# Shaping an antibody against a rhodanese-like domain

A phenylalanine on a helix is the landmark of this site, with acidic residues beside it and a stretch of strand and loop nearby. It belongs to our target, a rhodanese-like domain-containing protein from Mollicutes.

Target sequence: MKNSIEISNEKFFELLDKGWQVIDVRDKYEYENFEKFLPSLNISYPEVLEDVKKKWPNLDAKLIFVCNHGNRSGLTARYLHKLGYFNVYVLDTGIAGL

Starting antibody Fv: VH: QVQLQQSGAEVKKPGESLKISCKGSGYNFTKYFIGWVRQMPGKGLEWMGIIYLGFSFIRYSPSFQGQVTISADKSISTAYMQWSSLKASDTAMYYCARWSFYITLPSGGNPNPNSPIWGQGTMVTVSS VL: DIQMTQSPSTLSASVGDRVTITCRASQSTNGQTAWYQQKPGKAPKLLIYQATTLQSGVPSRFSGSESGTEFTLTISSLQPDDFATYYCQQQVGFRVTFGQGTKLEIK

Every structure and binding outcome here was computed, and none was measured. H: and L: mark the antibody's heavy and light chains, each numbered sequentially, and target residues carry no prefix. Each design was built on the best one so far, the parent sequence.

At the outset, H:F33, H:Y52, H:F55, H:F57 and L:F94 surrounded that phenylalanine, F13, while H:R59 formed a salt bridge with D17.

## The heavy-chain loops

We began with H:S107N, at a CDR-H3 serine that had no lasting contact with the target. In predicted binding, it matched the parent sequence, which stayed in place. The pose shifted and H:F101 met P39, but the asparagine found no partner, which probably explains the tie.

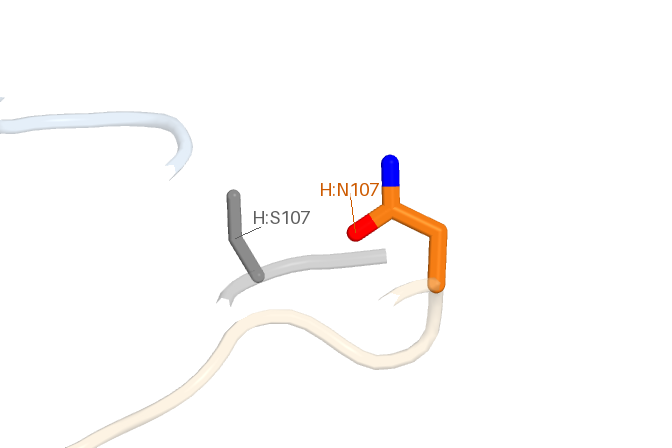
H:S107N, with the old binder laid onto the new pose and no target residue near enough to draw; close-ups show old side chains in gray, new ones in orange and target residues in blue. Dashes in these pictures mark polar contacts in a single prediction; the description keeps to bonds found in a majority of the models.

Next came H:F55Y in CDR-H2, where the phenylalanine lay against N9, E10 and F13. Modelling placed it level with the parent sequence, so it was not adopted. In a different pose, tyrosine kept all three neighbours and added a hydrogen bond to the E10 backbone, apparently for no net benefit.

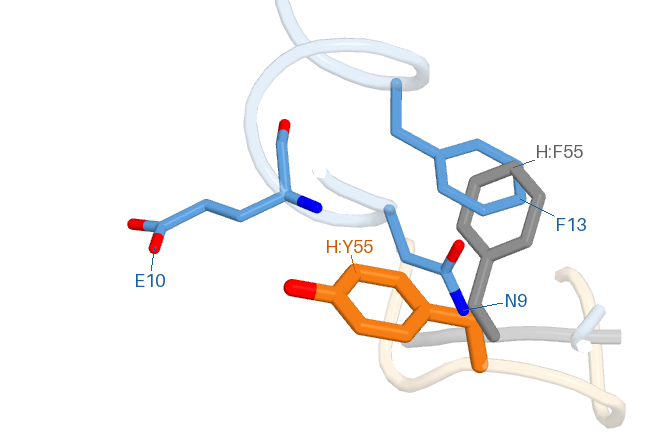
H:F55Y with N9, E10 and F13, the old binder laid onto the new pose.

H:K31D reversed the charge of a CDR-H1 lysine that hydrogen-bonded to the backbone of L98. Set against the parent sequence, it was a weaker predicted binder and was discarded. No reliable pose emerged, so we can only guess that aspartate was unwelcome near the acidic E35.

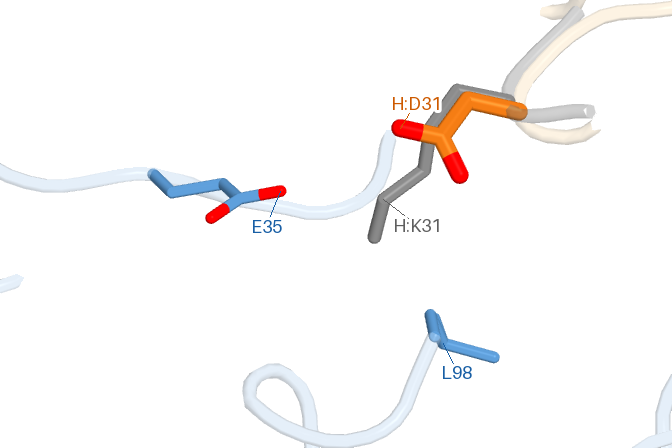
H:K31D with E35 and L98, the variant laid onto the earlier pose.

## CDR-H3 and the strand

The following design combined H:L53P, H:Y102I and H:L105P. H:L53 had no stable contact, H:Y102 rested on F37, and H:L105 grazed E35. Think of this set as a predicted upgrade to binding; it became the parent sequence.

In the shifted pose, H:I102 reached E35, K36, F37 and L98, H:P105 met F34 and E35, and H:T104 joined in at E35. H:P53 remained out of contact, while the H:K31 hydrogen bond and the contact between L:Q32 and P39 disappeared. A branched side chain and a stiffer loop may have fitted the strand more closely, but no single substitution can take the credit.

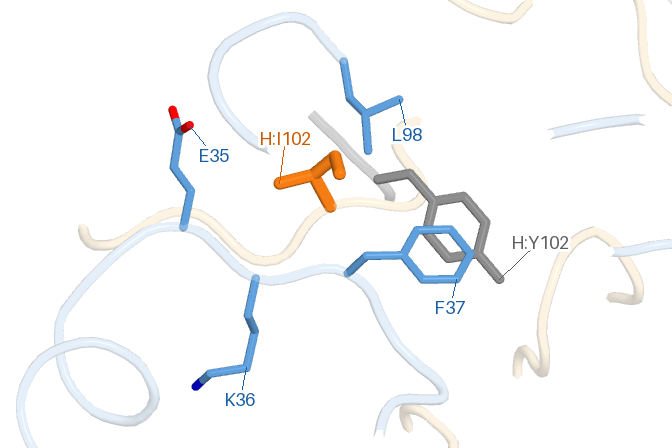
H:Y102I with E35, K36, F37 and L98, the old binder laid onto the new pose.

## Around the helix

L:F94V shrank a CDR-L3 residue that leaned on F13 and L16. This one was a keeper, predicted to bind better, and became the parent sequence. Valine settled against L16 and D17 as the pose shifted, and L:R95 gained a salt bridge to D17. The smaller side chain plausibly let that arginine approach the acid.

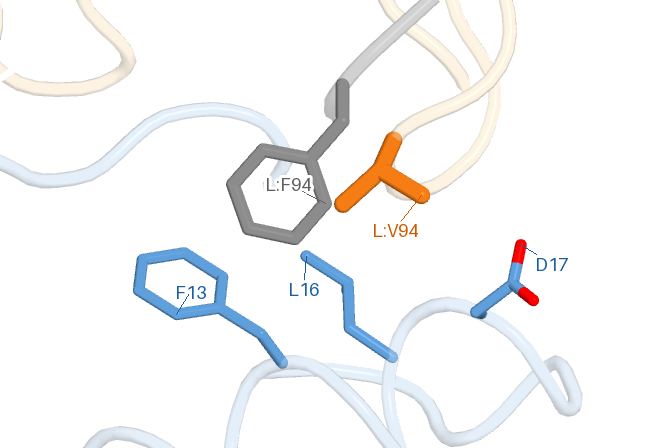
L:F94V with F13, L16 and D17.

H:G54K added a long, charged side chain at a CDR-H2 glycine with no sustained target contact. The antibody's predicted hold was essentially unchanged, and the glycine stayed. Lysine engaged nothing either, so its charge probably went unused.

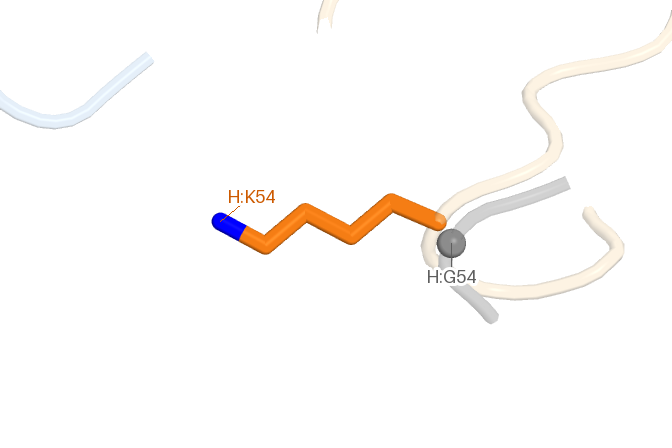
H:G54K, with no target residue near enough to draw.

H:F55I replaced the ring touching N9, E10 and F13 with a branched aliphatic group. Its predicted standing was about equal to the parent sequence, and it was set aside. Isoleucine touched only E10, and the contacts do not explain why that loss cost so little.

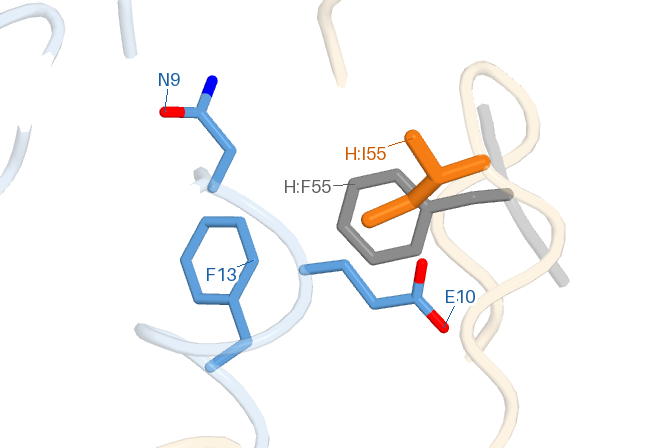
H:F55I with N9, E10 and F13.

L:V94Y put a ring where valine sat against L16 and D17. Modelling placed it far below the parent sequence, so valine remained. There was no trustworthy pose to inspect. Since valine had also beaten phenylalanine, limited room beside the helix is a reasonable inference.

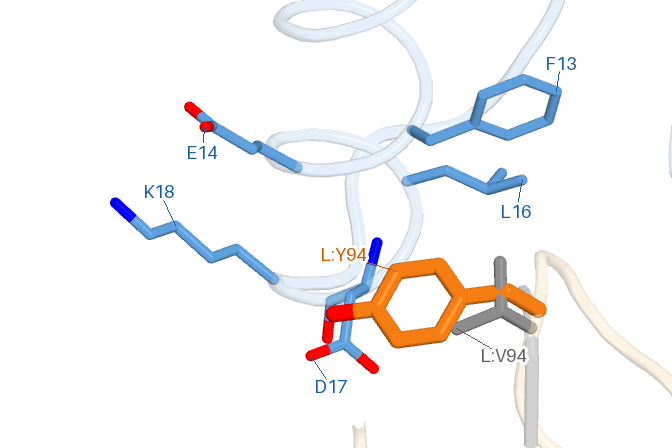
L:V94Y with F13, E14, L16, D17 and K18, the variant laid onto the earlier pose.

## Further along CDR-H3

H:P105K changed the proline lying across N33, F34 and E35. Beside the parent sequence, it was an equivalent predicted binder and went no further. Lysine touched only N33 but hydrogen-bonded to it, perhaps an even trade for the lost packing.

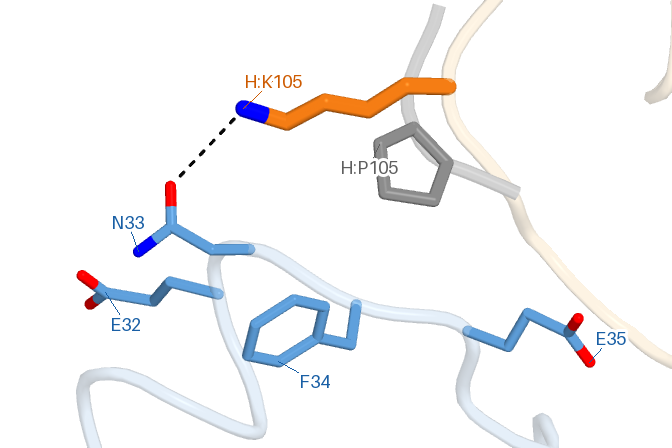
H:P105K with E32, N33, F34 and E35.

H:G108P restricted the backbone at a glycine that had no regular partner on the target. We can count it as a predicted improvement, and it became the parent sequence. Proline made no contact either, and L:V94 lost L16, so contacts do not explain the gain. Proline may have steadied the long loop in a shape suited to binding.

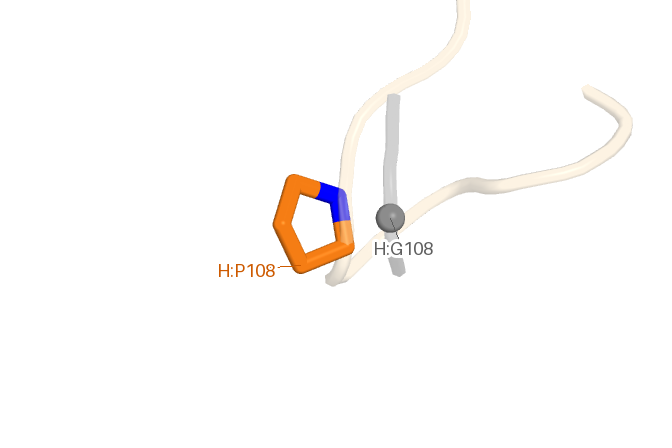
H:G108P, with no target residue near enough to draw.

## Across the helix and strand

One design brought together H:F55S, H:I102V and L:G93V. H:F55 covered N9, E10 and F13; H:I102 touched E35, F37 and L98; and L:G93 brushed L16 and P39. This variant was dropped, with weaker predicted binding.

Serine retained only E10, H:V102 lost F37, and L:V93 pressed against L16 and P39. Elsewhere, H:Y52 met F13 and hydrogen bonds formed to E10 and D17, while H:I103 lost its packing with K36, and L:V94 with D17. Reduced contact with the target's aromatic rings may have outweighed the gains, though the substitutions cannot be judged separately.

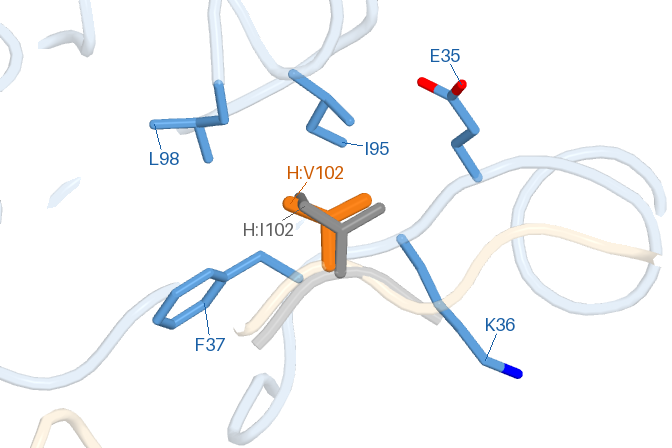
H:I102V with E35, K36, F37, I95 and L98.

H:F55I then returned, now alongside H:P108, again replacing the ring against N9, E10 and F13. This time the predicted hold was weaker, and phenylalanine stayed. Isoleucine again reached only E10, while H:I102 picked up K36. The ring's value apparently depended on the rest of the antibody, although the contacts do not reveal how.

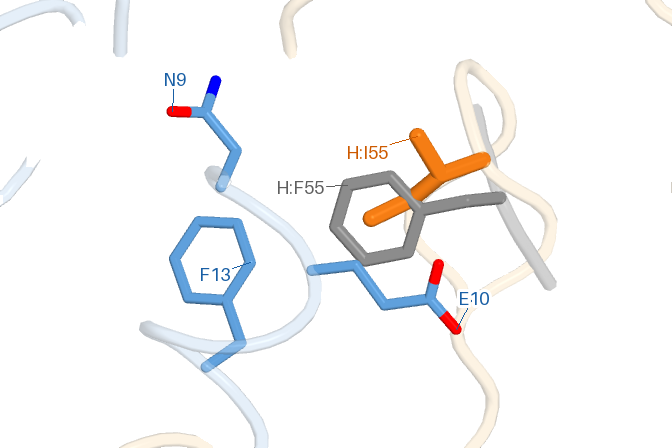
H:F55I with N9, E10 and F13.

H:F55R offered a positive charge in place of that same packing on N9, E10 and F13. In prediction it greatly underperformed the parent sequence and was rejected. Arginine touched only E10, without a salt bridge. H:F101 also lost its backbone hydrogen bond with L38, and H:I103 its packing on K36, suggesting that the disturbance spread to the strand.

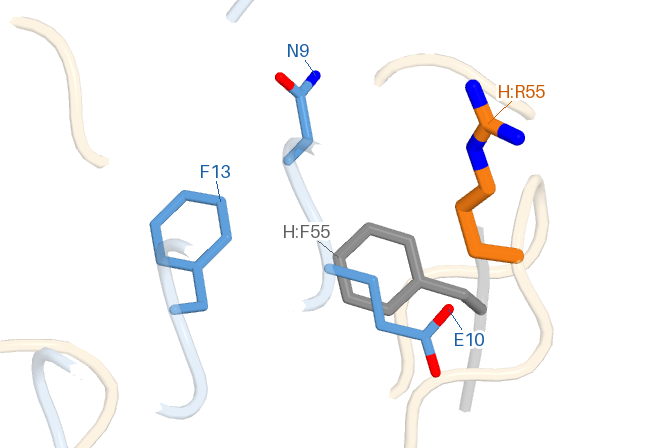
H:F55R with N9, E10 and F13.

L:G93L enlarged the CDR-L3 glycine that skimmed L16 and P39. Modelling ranked it far beneath the parent sequence, and glycine was retained. Leucine met G19 instead, while H:I102 gained K36. The gap may have been too tight for leucine, which would also fit the setback in the design containing valine here.

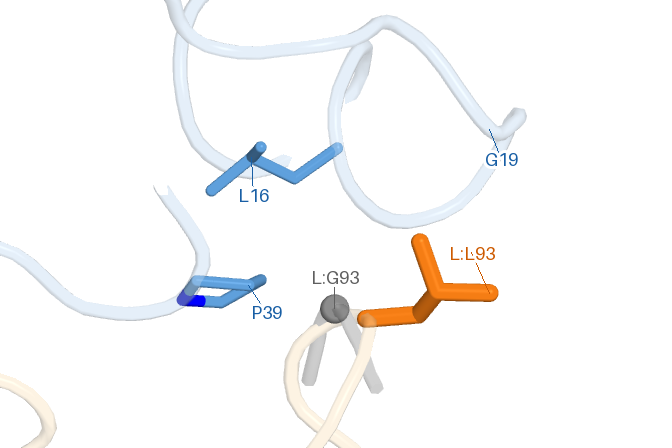
L:G93L with L16, G19 and P39.

H:R59H altered the CDR-H2 arginine that lay against D17 and formed a salt bridge with it. Compared with the parent sequence, it was a much weaker predicted binder, so arginine stayed. Histidine managed a hydrogen bond to D17, but H:F55 lost F13. Although L:R95 bonded to the D17 backbone and H:I102 reached K36, a shorter, mostly uncharged side chain seemingly could not replace the ion pair.

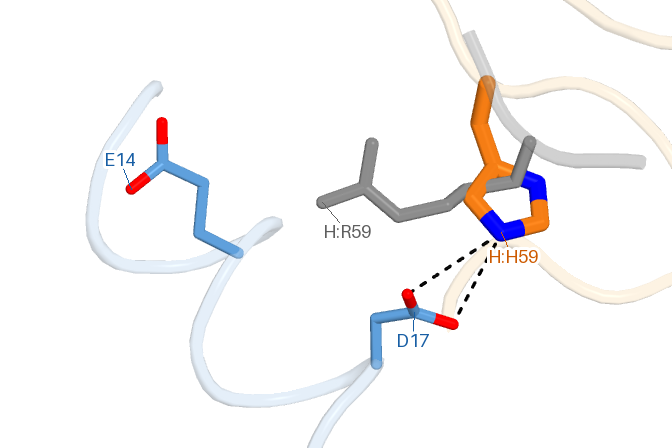
H:R59H with E14 and D17.

H:F55N put a small amide in place of the ring on N9, E10 and F13. Think of it as a large predicted downgrade, also left behind. Asparagine touched and hydrogen-bonded to E10 alone. H:F57 lost E14, L:V94 lost D17, and the backbone bond between H:F101 and L38 vanished. In this parent sequence, the ring probably helped seat the wider interface.

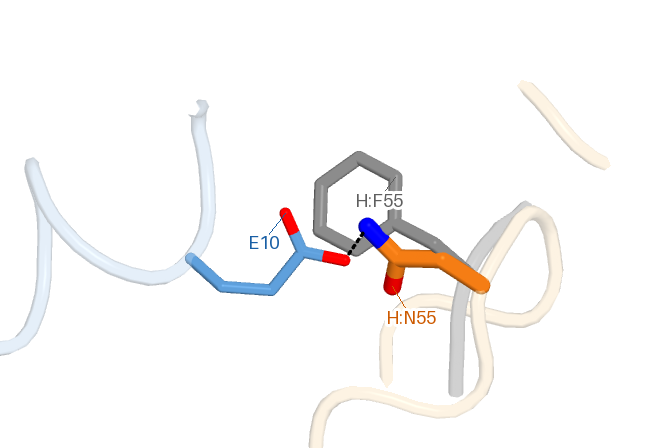
H:F55N with E10, the old binder laid onto the new pose.

## What this surface wants

The best design carried H:L53P, H:Y102I, H:L105P, H:G108P and L:F94V. Its predicted binding was far better than the start's, with moderate confidence in the modelled interface.

Final sequence: VH: QVQLQQSGAEVKKPGESLKISCKGSGYNFTKYFIGWVRQMPGKGLEWMGIIYPGFSFIRYSPSFQGQVTISADKSISTAYMQWSSLKASDTAMYYCARWSFIITPPSPGNPNPNSPIWGQGTMVTVSS VL: DIQMTQSPSTLSASVGDRVTITCRASQSTNGQTAWYQQKPGKAPKLLIYQATTLQSGVPSRFSGSESGTEFTLTISSLQPDDFATYYCQQQVGVRVTFGQGTKLEIK

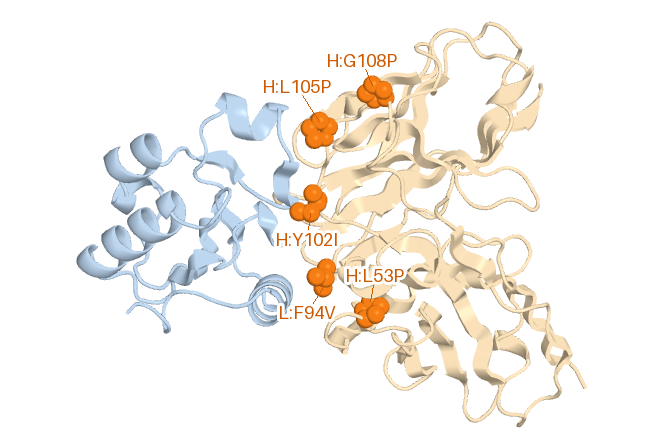
The whole final complex, with the target in pale blue, the binder in pale orange and side chains that differ from the start as orange spheres.

On the helix, the predictions favor aromatic cover for F13, supplied by H:F33, H:F55 and H:F57, and positive partners for D17, supplied by H:R59 and L:R95. They also favor small neighbours in CDR-L3, namely L:G93 and L:V94.

Along the strand, they favor backbone pairing of H:F101 with L38 and H:I103 with K36, hydrophobic packing of H:I102 on F37 and L98, and a hydrogen bond from H:T104 to E35. Proline was preferred at H:108, while H:105 accepted proline or lysine.

They argue against bulk at L:93 or L:94, histidine at H:59, removing the ring at H:55 in the final background and, at least in the starting pose, an acid at H:31.